Designing a Minibinder for an ASCH Domain Protein

The target is an ASCH domain-containing protein from Bacillaceae, possibly one domain of a longer chain. The binder is a 78-residue miniprotein that meets it with two helices.

Target sequence: MKEALVEAFWERAKRAKGIKADNYYEAFSFGGSSADELARLVLDQEKTATCSALPLYEIEQQPLPEPGAYSIVLAENGSPLAVIETTRVSIMKMEDVPEDFALAEGEGGYEKWWADHEAFFKQELSQYGLRFDPSLKLVCERFLLVYTEGPAL

Starting binder: SSEEKALFRIFYNFYLRQYKQQLNGPIKEFKKKLAAVKDEEEREELIAAFIEQQKESMKRIKKAAKEAAEKELEEALQ

A model of the two together, with the target as the first chain:
């Protein structure tokens, strides 16, 4: 049962890093078939930012992340890989996302970031019958790698 | 106890994840309703109403997951 593996990983992280929080905000894998590749970028500290579509937080009834919250990055198969700490949360339109944030996502330049995210959000929003527009509000998070176990993927 | 709290969290998270699947069921009908409406103001009203429906469903889901986890914890401690 992967829940037990995630809880044990969290307890080890708390002990190893002196984390005072009782619980984590979320255990998640990055979307799509690239989950393990994006997780590797986090483990290598090349990816220090992520963003998600604000409307889906309300539809899925997920509370917004806050600075200081901890999350667990999962592999595609659900195995826990890293604890990250959210250091900044900004809500902004996709068209207003600055280049330095796009670069911090670790996937290449701004143009590639835009093309990849436009395709991703169009697909994600279509699951709810929603339309993509560059004014889509995003939850933009910056984060730090806090804990991992063993070598990178 | 701290051990009981950890077991409860494991059970609660398991049932919560299972029961949150119920939020997916209404999405097909929501898509159909939204596709039939062209007026942007009417679309926004449908979206807002759907969000309220999901919020009420999540309240029931959390209550059910808590109750299931409490029952399983009770049985585990026997």

The site includes an acidic helix bearing the target's Glu3, Glu7 and Glu11, a stretch from Glu58 to Gln62, and a helix end and loop from Ser126 to Arg131. All structures and outcomes here are computed, and none has been tested by experiment. Each mutant carries one binder substitution and is compared with the template, the best design so far.

1. The binder's Arg17, on helix 1, forms a salt bridge with the target's Glu3. How does R17Y rate: helpful, harmful or neutral? Result: neutral, by prediction. Tyr17 finds no steady partner, and the binder loses some other contacts, including two with the target's Glu7. New ones may compensate, such as a salt bridge from the binder's Arg9 to the target's Asp22. The template stays.

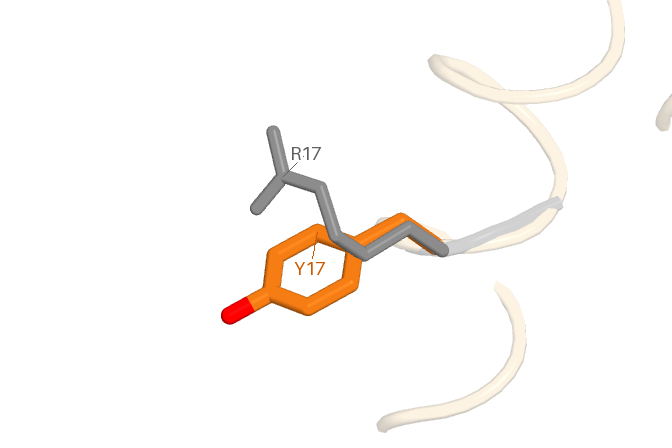
Close-up of R17Y, with the old side chain gray and the new one orange; target residues, blue in these views, are too distant to be drawn. The close-ups each come from a single predicted structure, whose polar contacts are dashed; the text counts only contacts that most of the models share.

2. The binder's Ile51, on helix 2, rests against the target's Glu58. Does I51T weaken or strengthen the grip? Result: it greatly weakens the predicted grip, and no reliable pose emerges. Threonine keeps the branched shape but is smaller and polar, so the lost hydrophobic surface probably matters.

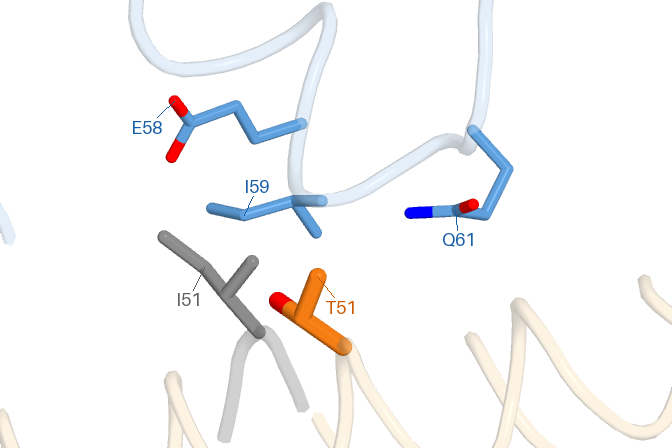
I51T beside the target's Glu58, Ile59 and Gln61.

3. Does I51H, replacing the same isoleucine next to the target's Glu58, enhance affinity? Result: no, predicted affinity is sharply diminished, again without a dependable pose. With both a small polar group and a polar ring faring badly, the position seems to want an aliphatic side chain.

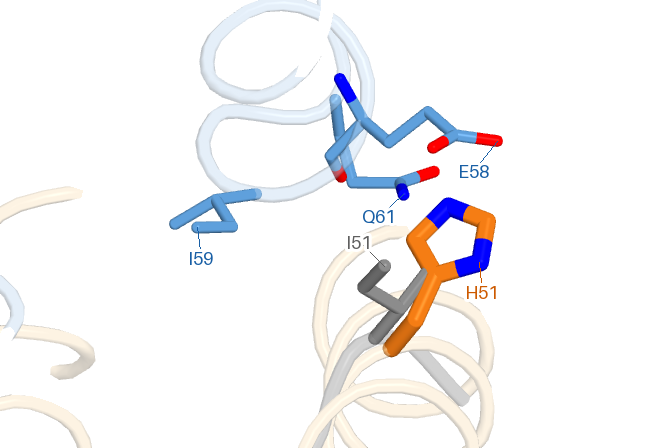
I51H with the target's Glu58, Ile59 and Gln61.

4. The binder's Leu34, on helix 1, only grazes the target's Tyr128, Gly129 and Leu130. Is L34F an improvement? Result: no, it is a large step backward in predicted binding, and the placement becomes uncertain. A light contact need not mean spare room: the rigid ring may crowd the target's loop or disturb the binder's own packing.

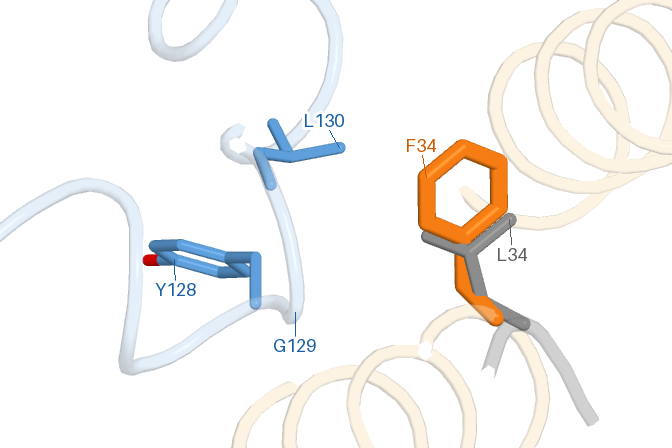
L34F near the target's Tyr128, Gly129 and Leu130.

5. The binder's Arg43, on helix 2, lies against the target's Arg131, one positive charge near another. True or false: R43L binds about as well as the template? Result: false; it is predicted to bind far worse, with no trustworthy pose. Arginines can stack their flat guanidinium groups despite their like charges, and leucine may forfeit such a contact.

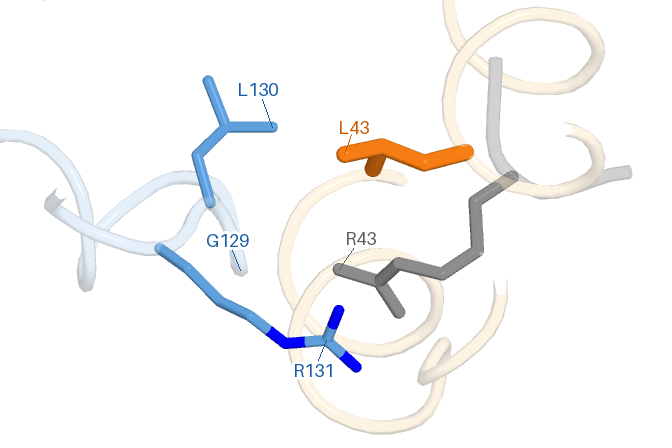
R43L with the target's Gly129, Leu130 and Arg131.

6. The binder's Leu23, on helix 1, brushes the target's Glu60. Does L23H help, hurt or do neither? Result: neither, in the prediction. The binder adopts a different pose, with His23 just reaching the target's Gln61. Neither side chain makes much contact, which may explain the tolerance. The template is unchanged.

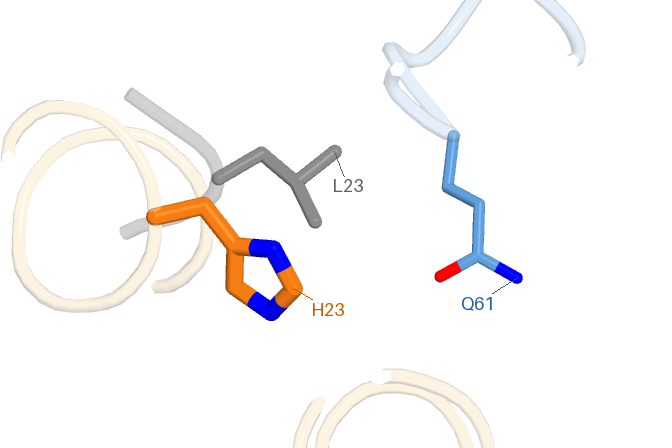
L23H near the target's Gln61.

7. Would R43I, putting isoleucine where the binder's arginine meets the target's Arg131, loosen or tighten the hold? Result: the predicted hold is much looser, and the binder cannot be placed with confidence. Like leucine, isoleucine lacks arginine's reach and polar tip, and hydrophobic bulk appears to be no replacement.

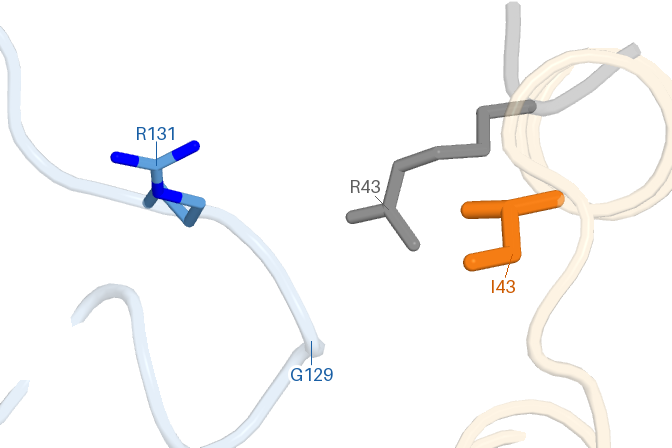
R43I beside the target's Gly129 and Arg131.

8. The binder's Lys31, on helix 1, hydrogen-bonds to the backbone of the target's Ser126 and lies along Gln127, Tyr128 and Gly129. Does K31Y show enhanced affinity? Result: no, predicted affinity is diminished. Tyr31 contacts the target's Ile59 and Tyr128 and hydrogen-bonds to Glu60, while the binder's Ile27 moves from the target's Tyr128 to Glu60. The ring seems to pull helix 1 into a less favorable arrangement, despite the new contacts.

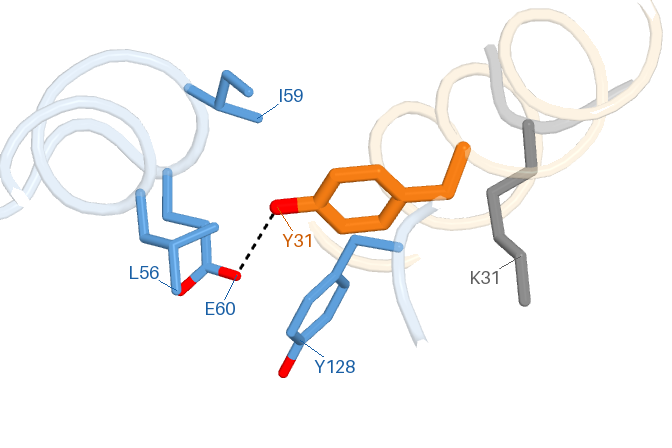
K31Y among the target's Leu56, Ile59, Glu60 and Tyr128.

9. R43E reverses the charge of the binder's arginine facing the target's Arg131. Is that an improvement? Result: no, predicted binding takes a long step backward, with no reliable pose. A salt bridge looks plausible on paper, but the binder's Glu40 already supplies one to the target's Arg131. Arginine's length and shape may matter more here than charge pairing.

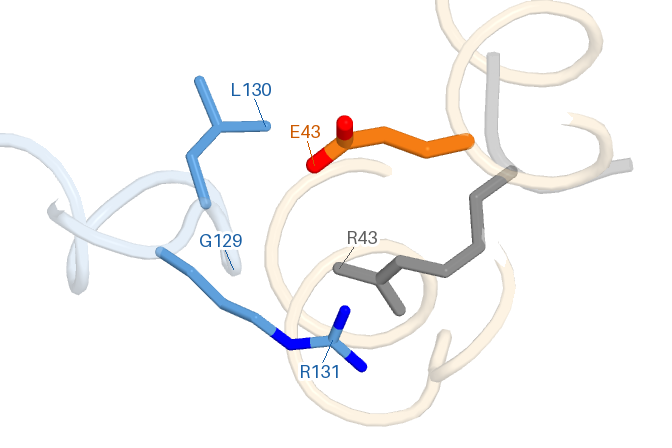
R43E with the target's Gly129, Leu130 and Arg131.

10. R43A trims the binder's side chain at the target's Arg131 to a methyl group. True or false: mutant and template bind about equally? Result: false; modelled binding is far worse and the pose uncertain. Alanine is unlikely to clash, so all four replacements point to the loss of something arginine itself provides.

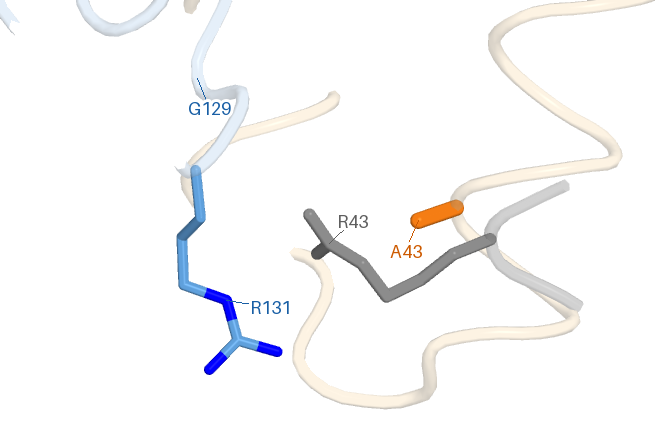
R43A near the target's Gly129 and Arg131.

11. The binder's Ala6, on helix 1, has no lasting contact with the target. How would you rate A6R? Result: it helps predicted binding, and the mutant becomes the template. Arg6 only skims the target's Glu7 and Glu11, but a positive charge plausibly suits this acidic patch. The binder's Arg9 gains a salt bridge to the target's Asp22, and its Ile10 reaches Glu3. Less favorably, the binder's Asn13 loses its hydrogen bond to the target's Glu7, and its Arg17 approaches the like-charged Lys2.

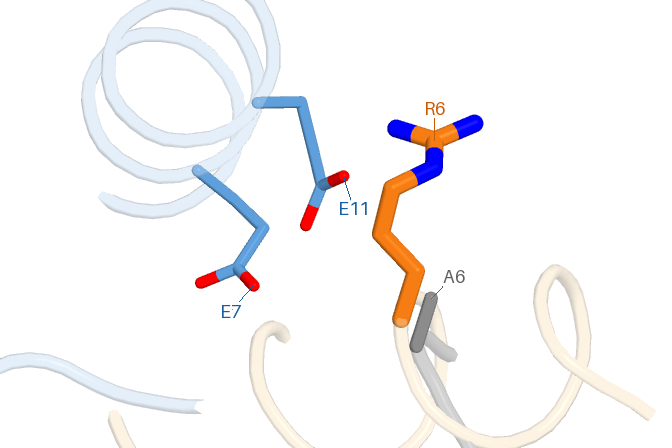
A6R beside the target's Glu7 and Glu11.

12. In this template the binder's Ile47, on helix 2, sits against the target's Leu130. Does I47V weaken or strengthen the grip? Result: the computed grip is much weaker. The pose shifts, Val47 meets the target's Tyr128 instead, and the binder's Arg9 loses its salt bridges to Glu7 and Glu11. Removing one carbon apparently reseats the binder, at a cost felt on the other helix.

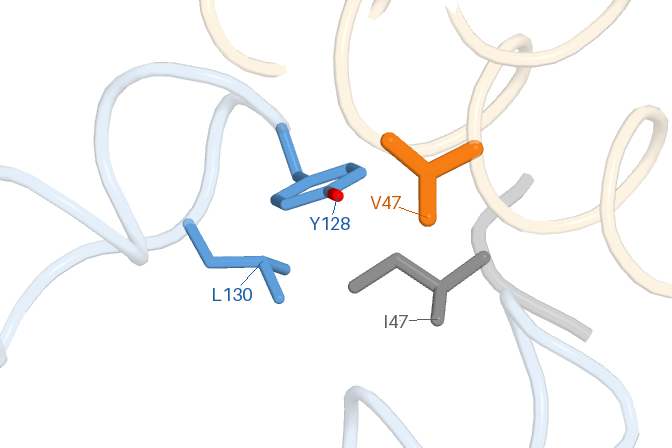
I47V with the target's Tyr128 and Leu130.

13. The binder's Phe14, on helix 1, presses against the target's Met1 and Glu3. Does F14Y enhance affinity? Result: no, predicted affinity falls steeply. Tyr14 loses the target's Met1 and keeps only a faint contact with Glu3. In this pose, the added hydroxyl may be hard to accommodate.

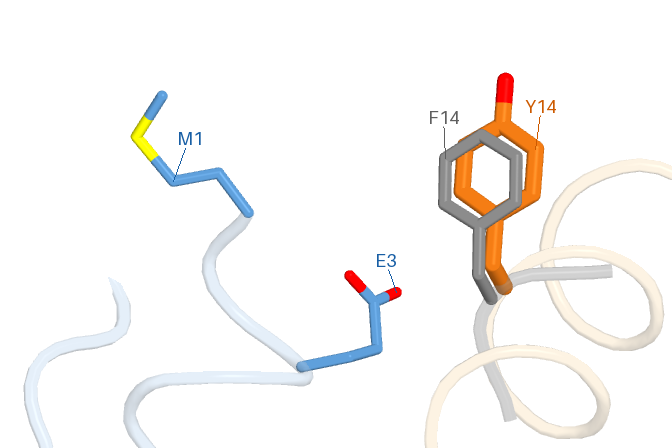
F14Y with the target's Met1 and Glu3.

14. The binder's Gln54, on helix 2, touches the target's Ile59 and hydrogen-bonds to its backbone. Is Q54F an improvement? Result: no, it is a major setback in the prediction, leaving no dependable pose. Phenylalanine cannot make that hydrogen bond, and its ring may be too bulky for the space.

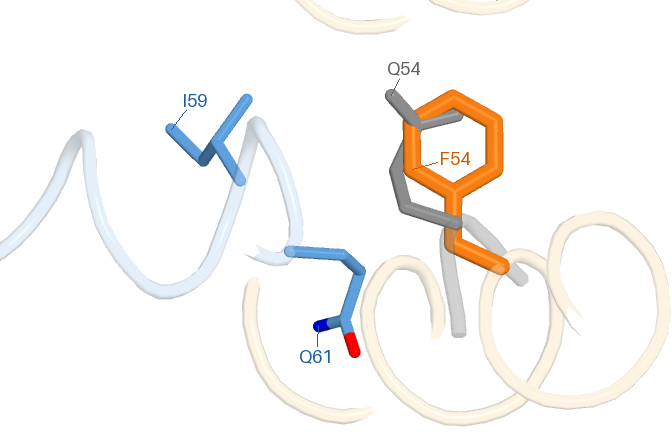
Q54F near the target's Ile59 and Gln61.

15. Q54V replaces the same glutamine, the binder's partner for the target's Ile59. True or false: binding stays about equal? Result: false; the mutant is predicted to bind better, and A6R/Q54V becomes the template. Val54 nestles against the target's Ile59 and Tyr128. The binder's Phe30 gains the target's Gly129, its Ile27 trades Tyr128 for Gln127, and its Lys31 gives up Tyr128 and the Ser126 hydrogen bond. Valine cannot bond to the target's backbone either, so phenylalanine's problem was probably size, and a compact hydrophobic group seems to fit best.

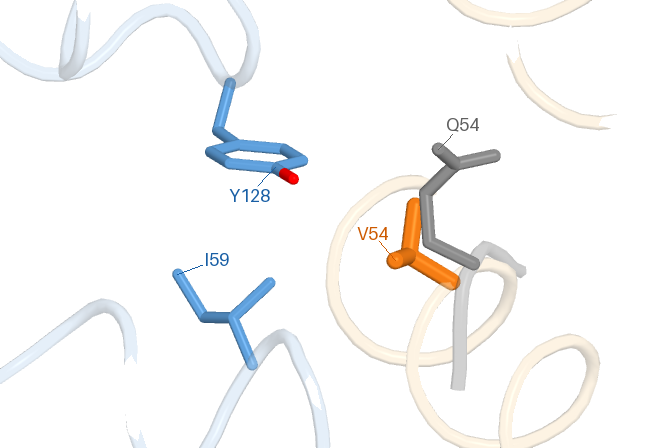
Q54V with the target's Ile59 and Tyr128.

16. The binder's Lys66, on helix 2, has no steady partner on the target. Is K66E helpful, harmful or neutral? Result: neutral for predicted binding, so the template stays. Glu66 makes no lasting contact either, which probably explains why a full charge reversal matters so little.

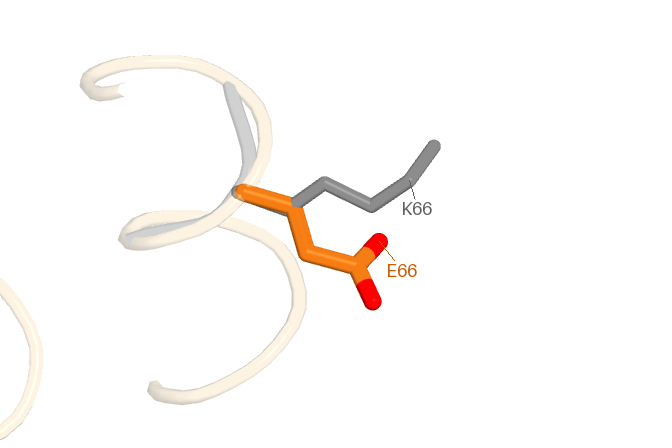
Close-up of K66E, with no target residue near enough to be drawn.

17. The binder's Lys31 now only grazes the target's Ser126 and Gln127. Does K31Q weaken or strengthen the grip? Result: neither; the predicted grip is essentially unchanged, and lysine is kept. Gln31 makes the same light contacts. A flexible polar side chain seems sufficient, though tyrosine hurt on the starting design.

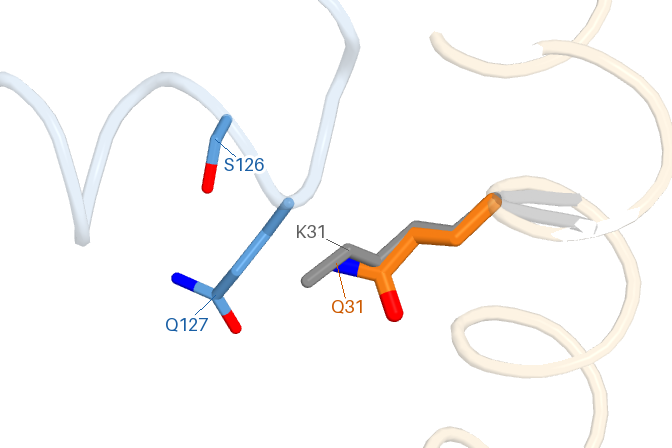
K31Q beside the target's Ser126 and Gln127.

18. The binder's Phe14 still rests on the target's Met1 and Glu3. Does F14Y enhance affinity on the A6R/Q54V template? Result: no, predicted affinity is comparable, and phenylalanine stays. This time Tyr14 keeps both contacts. The template differs from that of mutant 13 only at binder position 54, so Val54 may steady the pose enough to tolerate the hydroxyl. A substitution's effect can depend on its background.

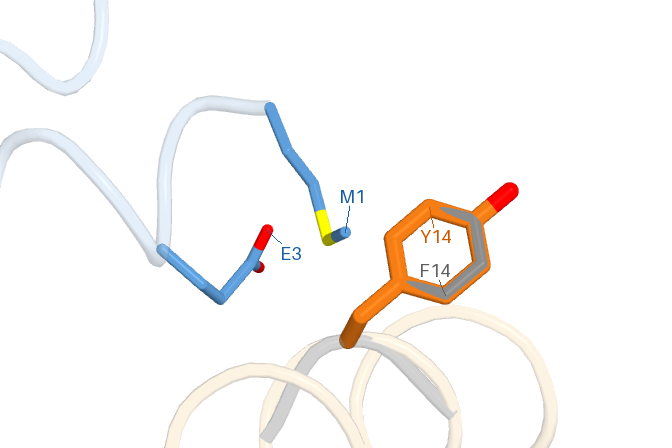
F14Y on the A6R/Q54V template, with the target's Met1 and Glu3.

The best design is A6R/Q54V, which has a confidently modelled interface and is predicted to bind far better than the starting binder.

Final binder: SSEEKRLFRIFYNFYLRQYKQQLNGPIKEFKKKLAAVKDEEEREELIAAFIEQVKESMKRIKKAAKEAAEKELEEALQ

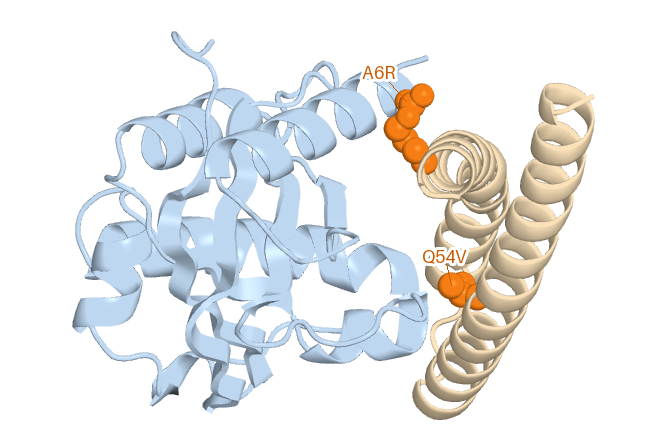
The whole final complex, with the target pale blue, the binder pale orange, and the side chains that differ from the start as orange spheres.

What does this target want? Along its acidic helix, the predictions favor positive charge: in the final model, the binder's Arg6 lies against the target's Glu11, and its Arg9 forms salt bridges with Glu7, Glu11 and the loop residue Asp22. Beside them, the binder's Ile10 and Phe14 cover the target's Met1 and Glu3.

On helix 2, the predictions favor closely fitted aliphatic side chains. The binder's Ile47 meets the target's Gly129, its Ile51 meets Ile59 and Leu130, and its Val54 meets Ile59 and Tyr128. They also favor keeping the binder's Arg43, which outperforms every replacement tried, although the binder's Glu40 is the steady partner of the target's Arg131 in the final model.

The predictions argue against shortening the binder's Ile47, making position 51 polar, or putting aromatic rings at 31, 34 or 54. Tyrosine at 14 is tolerated only alongside Val54, while positions 17, 23 and 66 each accept the one change tried without a predicted gain.